The target was a DUF3848 domain-containing protein from Eubacteriales.

Target sequence: MDTKELNEKLLKQMRDEQDHYREWLVSLSPEDILHHAYEYAVREDILASLGWMDLEDNLAQTLLDCDKPLQDIYDRWENLETSYMEIIWDTIQQQAKDAEKLKENDEMTM

Starting nanobody (VHH), numbered sequentially along the chain: EVQLVESGGGLVRAGGSLRLSCAASLRSSSLSVTAQGWFRQDPGKEREFVAAIFWTRGRTSYPDSVKGRFTISKDNARNAVYLQMNNLKPEDTAVYYCAVMARYGGTTETETYWGQGTQVTVSS

Predicted structure:
Amino acid sequence: MDTKELNEKLLKQMRDEQDHYREWLVSLSPEDILHHAYEYAVREDILASLGWMDLEDNLAQTLLDCDKPLQDIYDRWENLETSYMEIIWDTIQQQAKDAEKLKENDEMTM
Amino acid sequence: EVQLVESGGGLVRAGGSLRLSCAASLRSSSLSVTAQGWFRQDPGKEREFVAAIFWTRGRTSYPDSVKGRFTISKDNARNAVYLQMNNLKPEDTAVYYCAVMARYGGTTETETYWGQGTQVTVSS
Repeated sequence: MDTKELNEKLLKQMRDEQDHYREWLVSLSPEDILHHAYEYAVREDILASLGWMDLEDNLAQTLLDCDKPLQDIYDRWENLETSYMEIIWDTIQQQAKDAEKLKENDEMTM
Repeated sequence: EVQLVESGGGLVRAGGSLRLSCAASLRSSSLSVTAQGWFRQDPGKEREFVAAIFWTRGRTSYPDSVKGRFTISKDNARNAVYLQMNNLKPEDTAVYYCAVMARYGGTTETETYWGQGTQVTVSS
């Protein structure tokens, strides 16, 4: 099996895993679905990455042998130590500063 | 249902720069874009991934062969995607294709839609 065929098989298996996750999600109340929105979006990014980028054969085969590789990848993503909340806070501050400058400029030109 | 029109290709000397543009037109409001990107192809070979920008968080991805030299960006106001190519090398010579990965709402299966291609030639 060549690299492209192996990766297509992996992608199909992971899309099936996502389909089951989606079926479970839509069985929840609307409010409970919202609590999973971030995970759903990240899983879609993982699938999209594998739609256009191929893993080396040994890596693809290793994931094919896993029970829930999509969930395993998401769990690793979620456990990464990142500056995510620091970036959020910096973004809030920068947007407020930019908005303040626009307001000051408008007041100066009026 | 999806129309992709590339522009900006041409002939450039090694070390030079080009900027490719891709205007996208989506015929159906129920079509959801997952990713936008660029591939390239030499005659007789399979298309090679060059750059992607992913819809959900706007993250980008590049193979090592172009990382640091190529930059993908999008302009939501113009519904356009750009590929800035710097420090071009003769091995970058190829037909470059704009690509969109999308699906209809209510389905999980995505499809890739392709532009017509634009030739980039890098002379030494």

All structures and effects on binding described here were computed predictions, and none was measured.

Round 1 made the substitution R57M in the binder's CDR2, where arginine had only grazed target Y38, V42, D45 and W77. For R57M, predicted binding to the target was higher, and this became the working design. M57 rested against target Y38, A41 and D45, with a backbone hydrogen bond to D45, while binder F54 gained contact with target M53. An uncharged, flexible side chain probably suited this partly hydrophobic patch better.

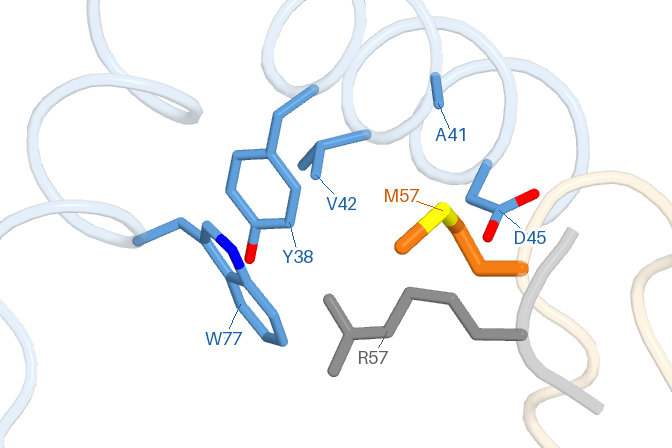
R57M beside target Y38, A41, V42, D45 and W77, with the old side chain gray, the new one orange and target residues blue. Each close-up shows one of several predicted models, with close polar atoms joined by dashes; the text counts only contacts that most of the models share.

Round 2 tried G37N in CDR1, at a glycine lying just within reach of target W52. With G37N, the nanobody was predicted to be a far poorer binder than the working design. No reliable bound arrangement emerged, but there may have been too little room for a side chain beside the tryptophan.

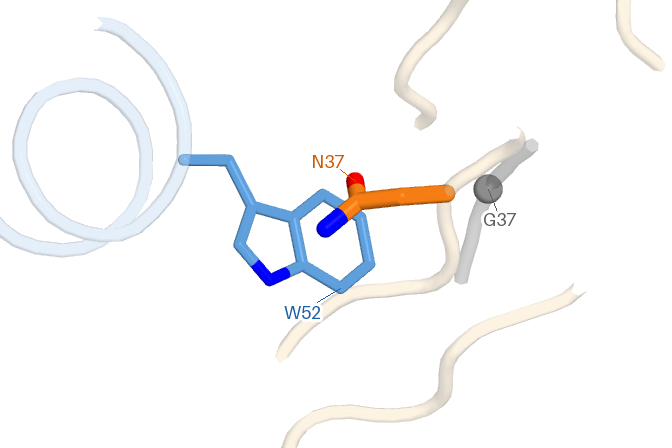
G37N laid onto the earlier design's pose, near target W52.

Round 3 combined G37N with S61T in CDR2 and T108F in CDR3. Binder G37 had skimmed target W52, S61 had touched target M53, and T108 had met target D19 and made a backbone hydrogen bond to target R15. For this variant, predicted affinity fell sharply. It could not be placed with confidence either. G37N alone had done similar damage, so little could be learned about the other two substitutions.

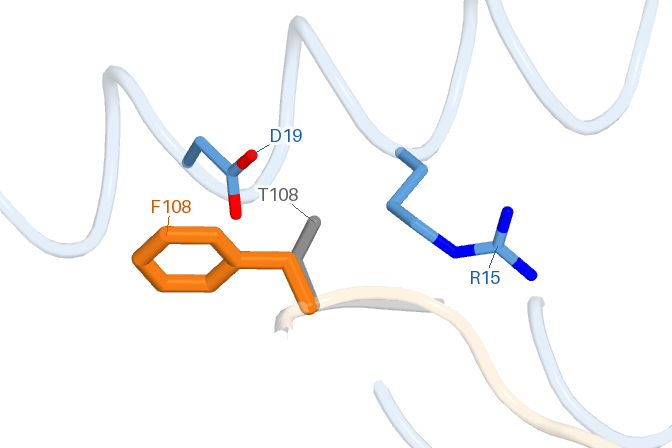
T108F laid onto the earlier design's pose, with target R15 and D19.

Round 4 introduced W55E and R59F in CDR2, along with T108R. W55 had lacked a stable partner, R59 had brushed target W77 and Y84, and T108 had contacted target R15 and D19. Predicted binding was higher, and all three entered the working design. R108 kept the threonine's contacts and added salt bridges to target D16 and D19, F59 leaned on target W77, and E55 only grazed target D45. Binder T56 also gained packing and hydrogen bonds with that aspartate. Charge pairing and aromatic packing were both plausible contributors, though no substitution could be credited individually.

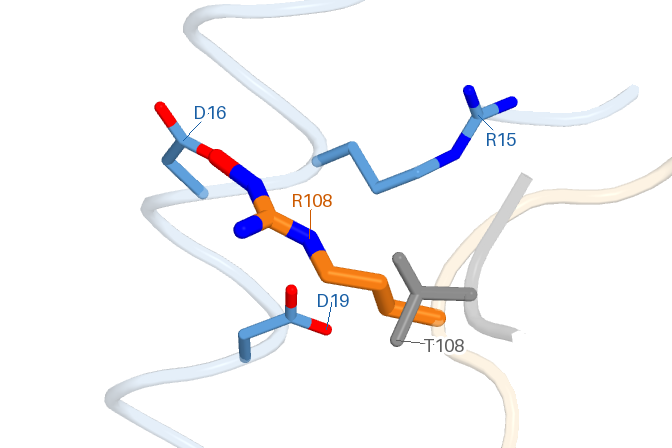
T108R with target R15, D16 and D19.

Round 5 tested T110V in CDR3, where threonine had made only glancing contact with target R15. The result was a binder predicted to be on par with the working design, and it was not kept. Valine was just as loosely engaged, suggesting that the hydroxyl mattered little. Binder T56 lost its packing on target D45, and binder R108 its backbone hydrogen bond to target R15, without evident cost.

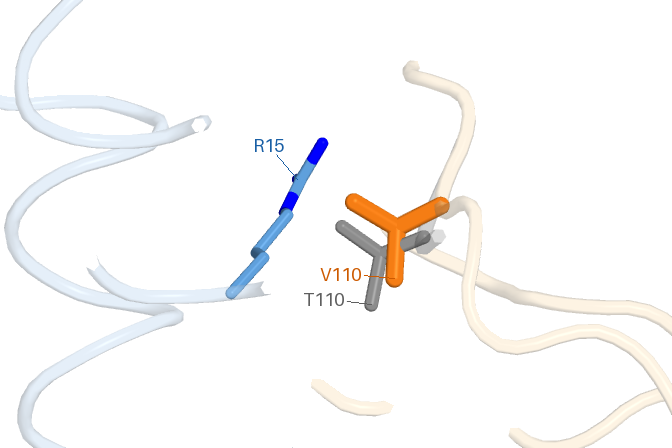
T110V next to target R15.

Round 6 paired M57G with T110S. M57 had by then lain against target Y38 and Y84 and held its backbone hydrogen bond to target D45, while T110 had skimmed target R15. Modelled affinity fell relative to the working design. Neither new residue kept a stable contact, and binder T56 came away from target A41. Losing the methionine's packing seemed the likelier cause, although it was not tested alone.

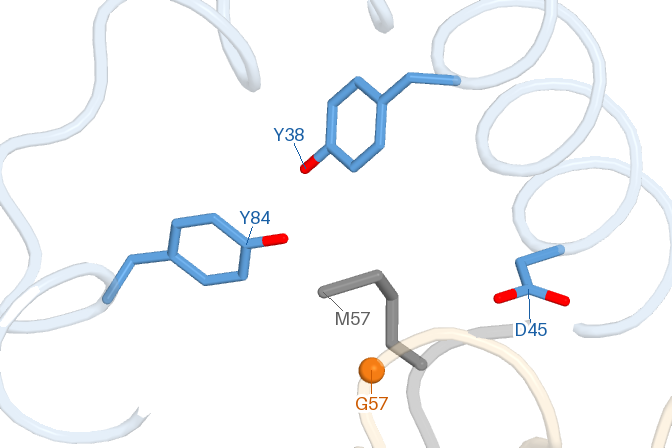
M57G with target Y38, D45 and Y84.

Round 7 made F54S in CDR2, replacing a ring that had covered target A48, S49 and M53. For F54S, computed binding was lower. The serine touched and hydrogen-bonded to target D45 instead. Binder T56 lost its packing on target A41 and D45 and its backbone hydrogen bond, while binder M57 picked up target A41. A small polar contact apparently could not replace the ring's broad coverage.

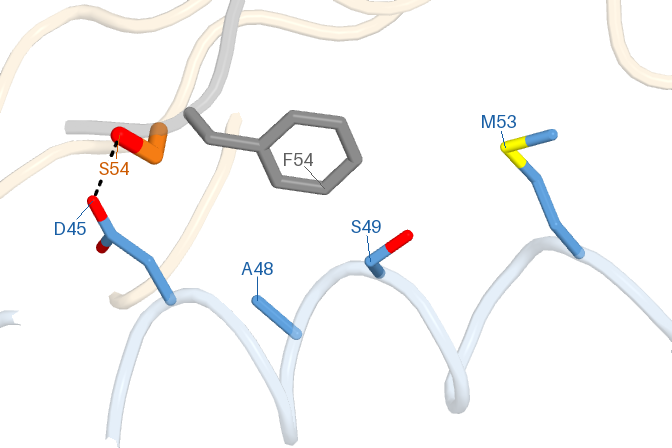
F54S with target D45, A48, S49 and M53.

Round 8 brought together F54M, F59D and T110L. F54 had covered target A48, S49 and M53, F59 had rested on target W77, and T110 had brushed target R15. These substitutions gave what was expected to be a much poorer binder. The pose shifted, leaving M54 against target D45, D59 scarcely reaching target W77, and L110 grazing target E44, L47 and A48. Binder T56 and R108 lost contacts too. Removing both aromatic rings may have unseated CDR2, but the individual effects could not be separated.

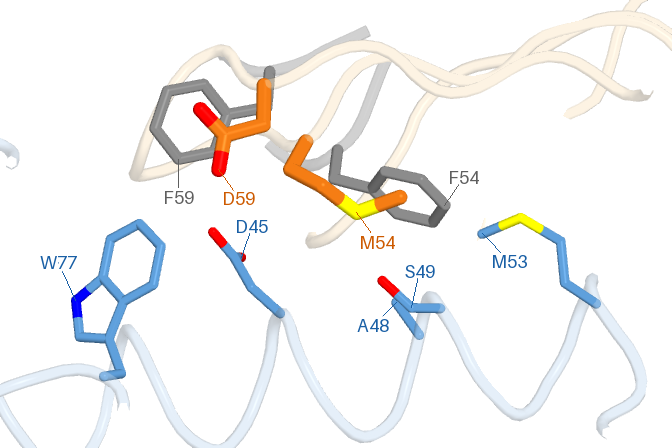
F54M and F59D with target D45, A48, S49, M53 and W77.

Round 9 tried F54R with R108L. F54 had sat on target A48, S49 and M53, and R108 had formed salt bridges with target D16 and D19 and a backbone hydrogen bond to target R15. Predicted affinity dropped steeply, with no dependable pose to inspect. Placing a charge on a mostly nonpolar patch and withdrawing one from an acidic patch could each have contributed.

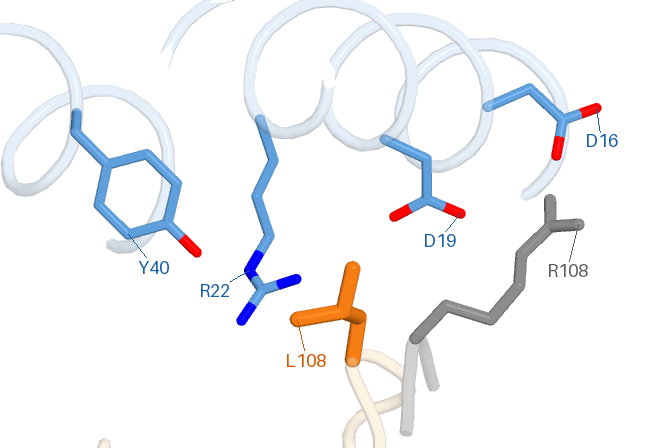
R108L laid onto the earlier design's pose, with target D16, D19, R22 and Y40.

Round 10 made A35F in CDR1, where alanine had nestled against target W52. For A35F, predicted binding was far lower. The complex could not be modelled with confidence. A phenyl ring was probably too large for a space that a methyl group had shared with the tryptophan.

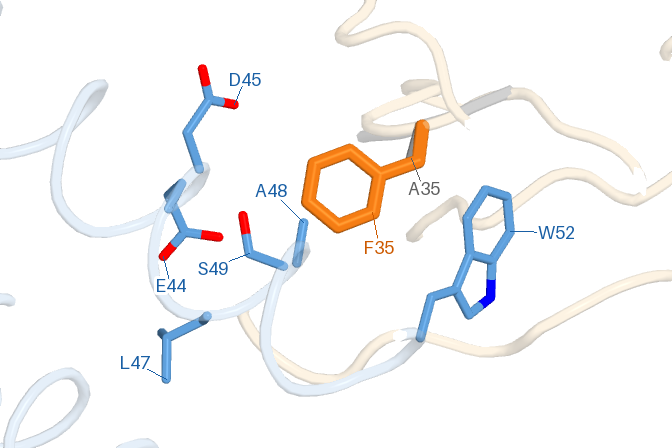
A35F laid onto the earlier design's pose, with target E44, D45, L47, A48, S49 and W52.

Round 11 combined T34N in CDR1 with T56V and S61N in CDR2. T34 had skimmed target D45 and A48, and S61 had touched target M53. T56 had pressed against target A41 and D45, hydrogen-bonding to the latter through both backbone and side chain. This binder was predicted to match the working design and was not adopted. N34 remained peripheral, N61 still met target M53, and V56 kept everything except the side-chain hydrogen bond, which therefore looked dispensable.

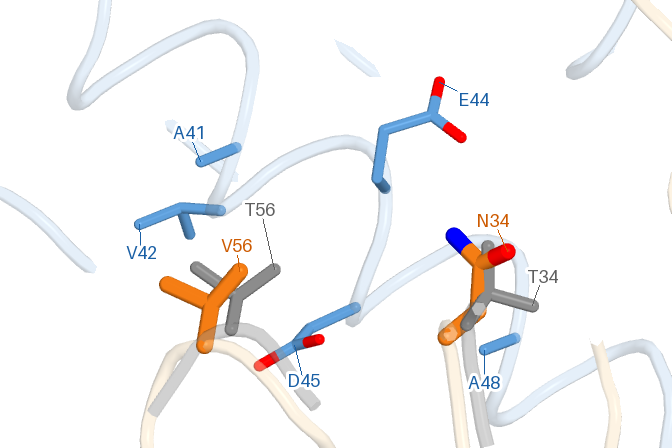
T56V and T34N with target A41, V42, E44, D45 and A48.

Round 12 tested T34E and T56P with R103K in CDR3. T34 had lain loosely by target D45 and A48, T56 had touched target A41 and hydrogen-bonded to target D45, and R103 had formed a salt bridge with target E44. For this variant, expected affinity fell. K103 preserved the salt bridge, but E34 brought a negative charge close to target E44. P56 touched only target A41, which binder M57 now also reached, and both lost their backbone hydrogen bonds to target D45. Charge repulsion and proline's lack of a backbone NH were both reasonable explanations.

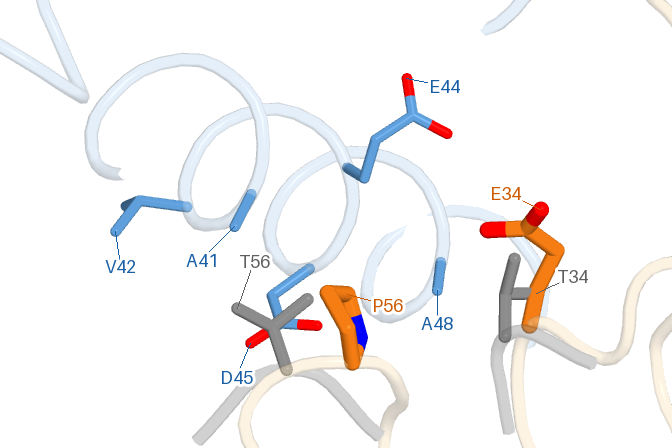
T56P and T34E with target A41, V42, E44, D45 and A48.

Round 13 made T56Q alone, at the threonine that had packed against target A41 and D45 and hydrogen-bonded to that aspartate. For T56Q, modelled binding was higher, and it joined the working design. Glutamine retained the packing and the backbone hydrogen bond but not the side-chain one, and binder F54 gained contact with target D45. The loop may have settled more snugly, though the contacts did not fully explain the gain.

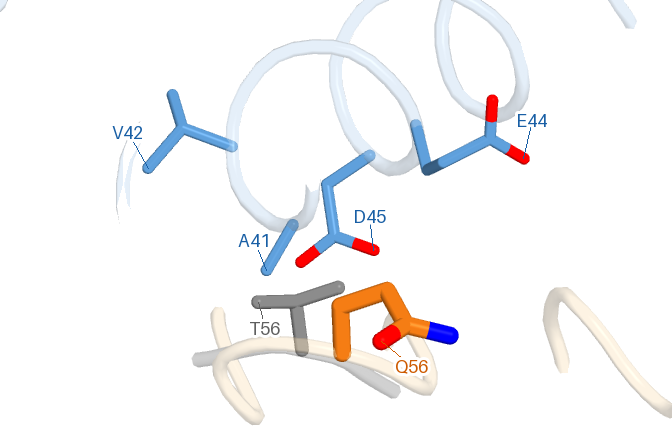
T56Q with target A41, V42, E44 and D45.

Round 14 paired T34L with T110V. Both threonines had been marginal, T34 near target D45 and A48 and T110 near target R15. Together the substitutions gave a binder predicted to be better than the working design, and both were carried forward. L34 only brushed target E44, D45 and A48, whereas V110 now packed against target R15. Binder R103 came near the like-charged target R22. Since T110V had been neutral earlier, the gain may have come from the leucine's added nonpolar surface or from the combination, but the background had also changed.

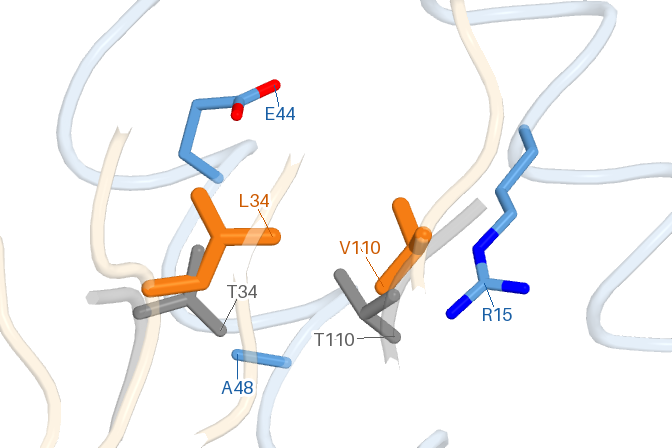
T34L and T110V with target R15, E44 and A48.

Round 15 tried F54V, where the ring had spanned target D45, A48, S49 and M53. For the F54V variant, computed affinity fell far below that of the working design. No trustworthy pose was obtained. Hydrophobicity alone seemed insufficient here, as a short, branched side chain probably could not reach across the same surface.

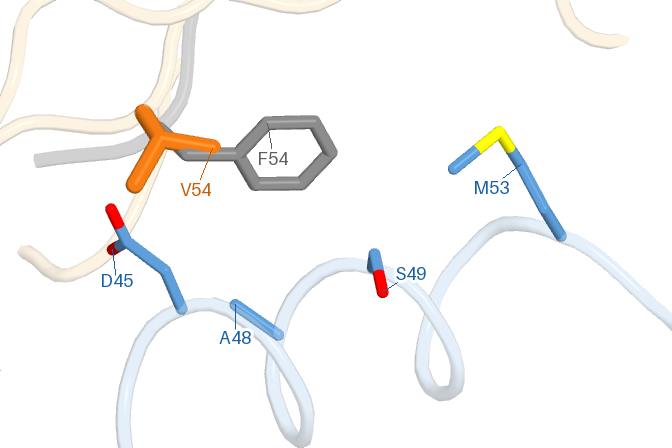
F54V laid onto the earlier design's pose, with target D45, A48, S49 and M53.

Round 16 made F59A, removing the ring that had leaned on target W77. For F59A, predicted binding held steady, and the working design kept F59. Alanine found no lasting partner, which suggested that the contact with the tryptophan contributed little at this stage.

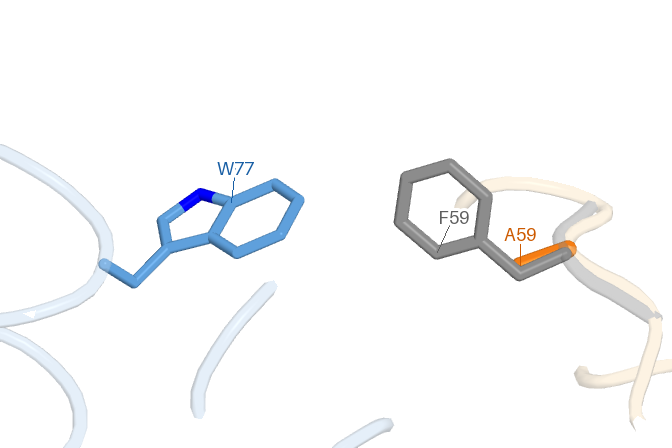
F59A beside target W77.

The best design came from round 14 and carried T34L, W55E, T56Q, R57M, R59F, T108R and T110V. It was predicted to bind far better than the starting nanobody, with moderate confidence in the modelled interface.

Final sequence: EVQLVESGGGLVRAGGSLRLSCAASLRSSSLSVLAQGWFRQDPGKEREFVAAIFEQMGFTSYPDSVKGRFTISKDNARNAVYLQMNNLKPEDTAVYYCAVMARYGGTREVETYWGQGTQVTVSS

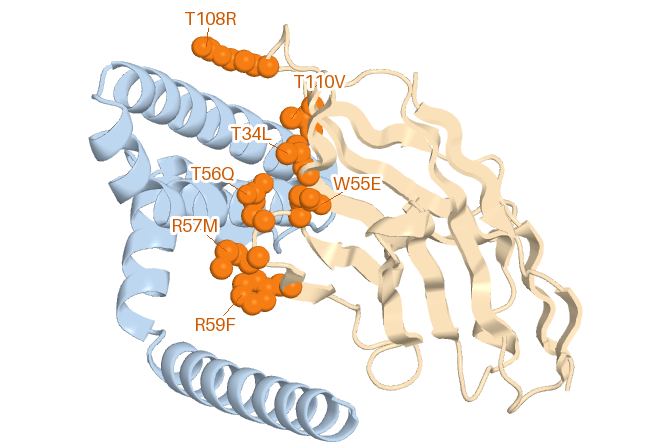
The whole final complex, with the target pale blue, the binder pale orange and side chains that differ from the start as orange spheres.

Overall, the predictions favored a close fit around target W52, which was enclosed by binder A35, A52, A99, M101 and T112 and the framework residues F39 and F49. Small residues were preferred beside it at binder positions 35 and 37, and the rest of that enclosure went untested. In CDR2, the predictions favored phenylalanine at 54, glutamine at 56 and methionine at 57, the last lying against target Y38, with the backbone hydrogen bonds from 56 and 57 to target D45 intact. Binder position 59 tolerated the loss of its ring.

In CDR3, the favored design set positive side chains against acidic ones: binder R103 paired with target E44, and binder R108 ended up touching target D19 with its salt bridge moved to target E23, although both arginines lay near target R22. Nonpolar residues at binder positions 34 and 110 were favored as a pair. The clearest things to avoid were added bulk at 35 or 37 and replacement of F54. Evidence from combined substitutions also argued, less firmly, against proline at 56, glycine at 57 and an acidic residue at 34 facing target E44.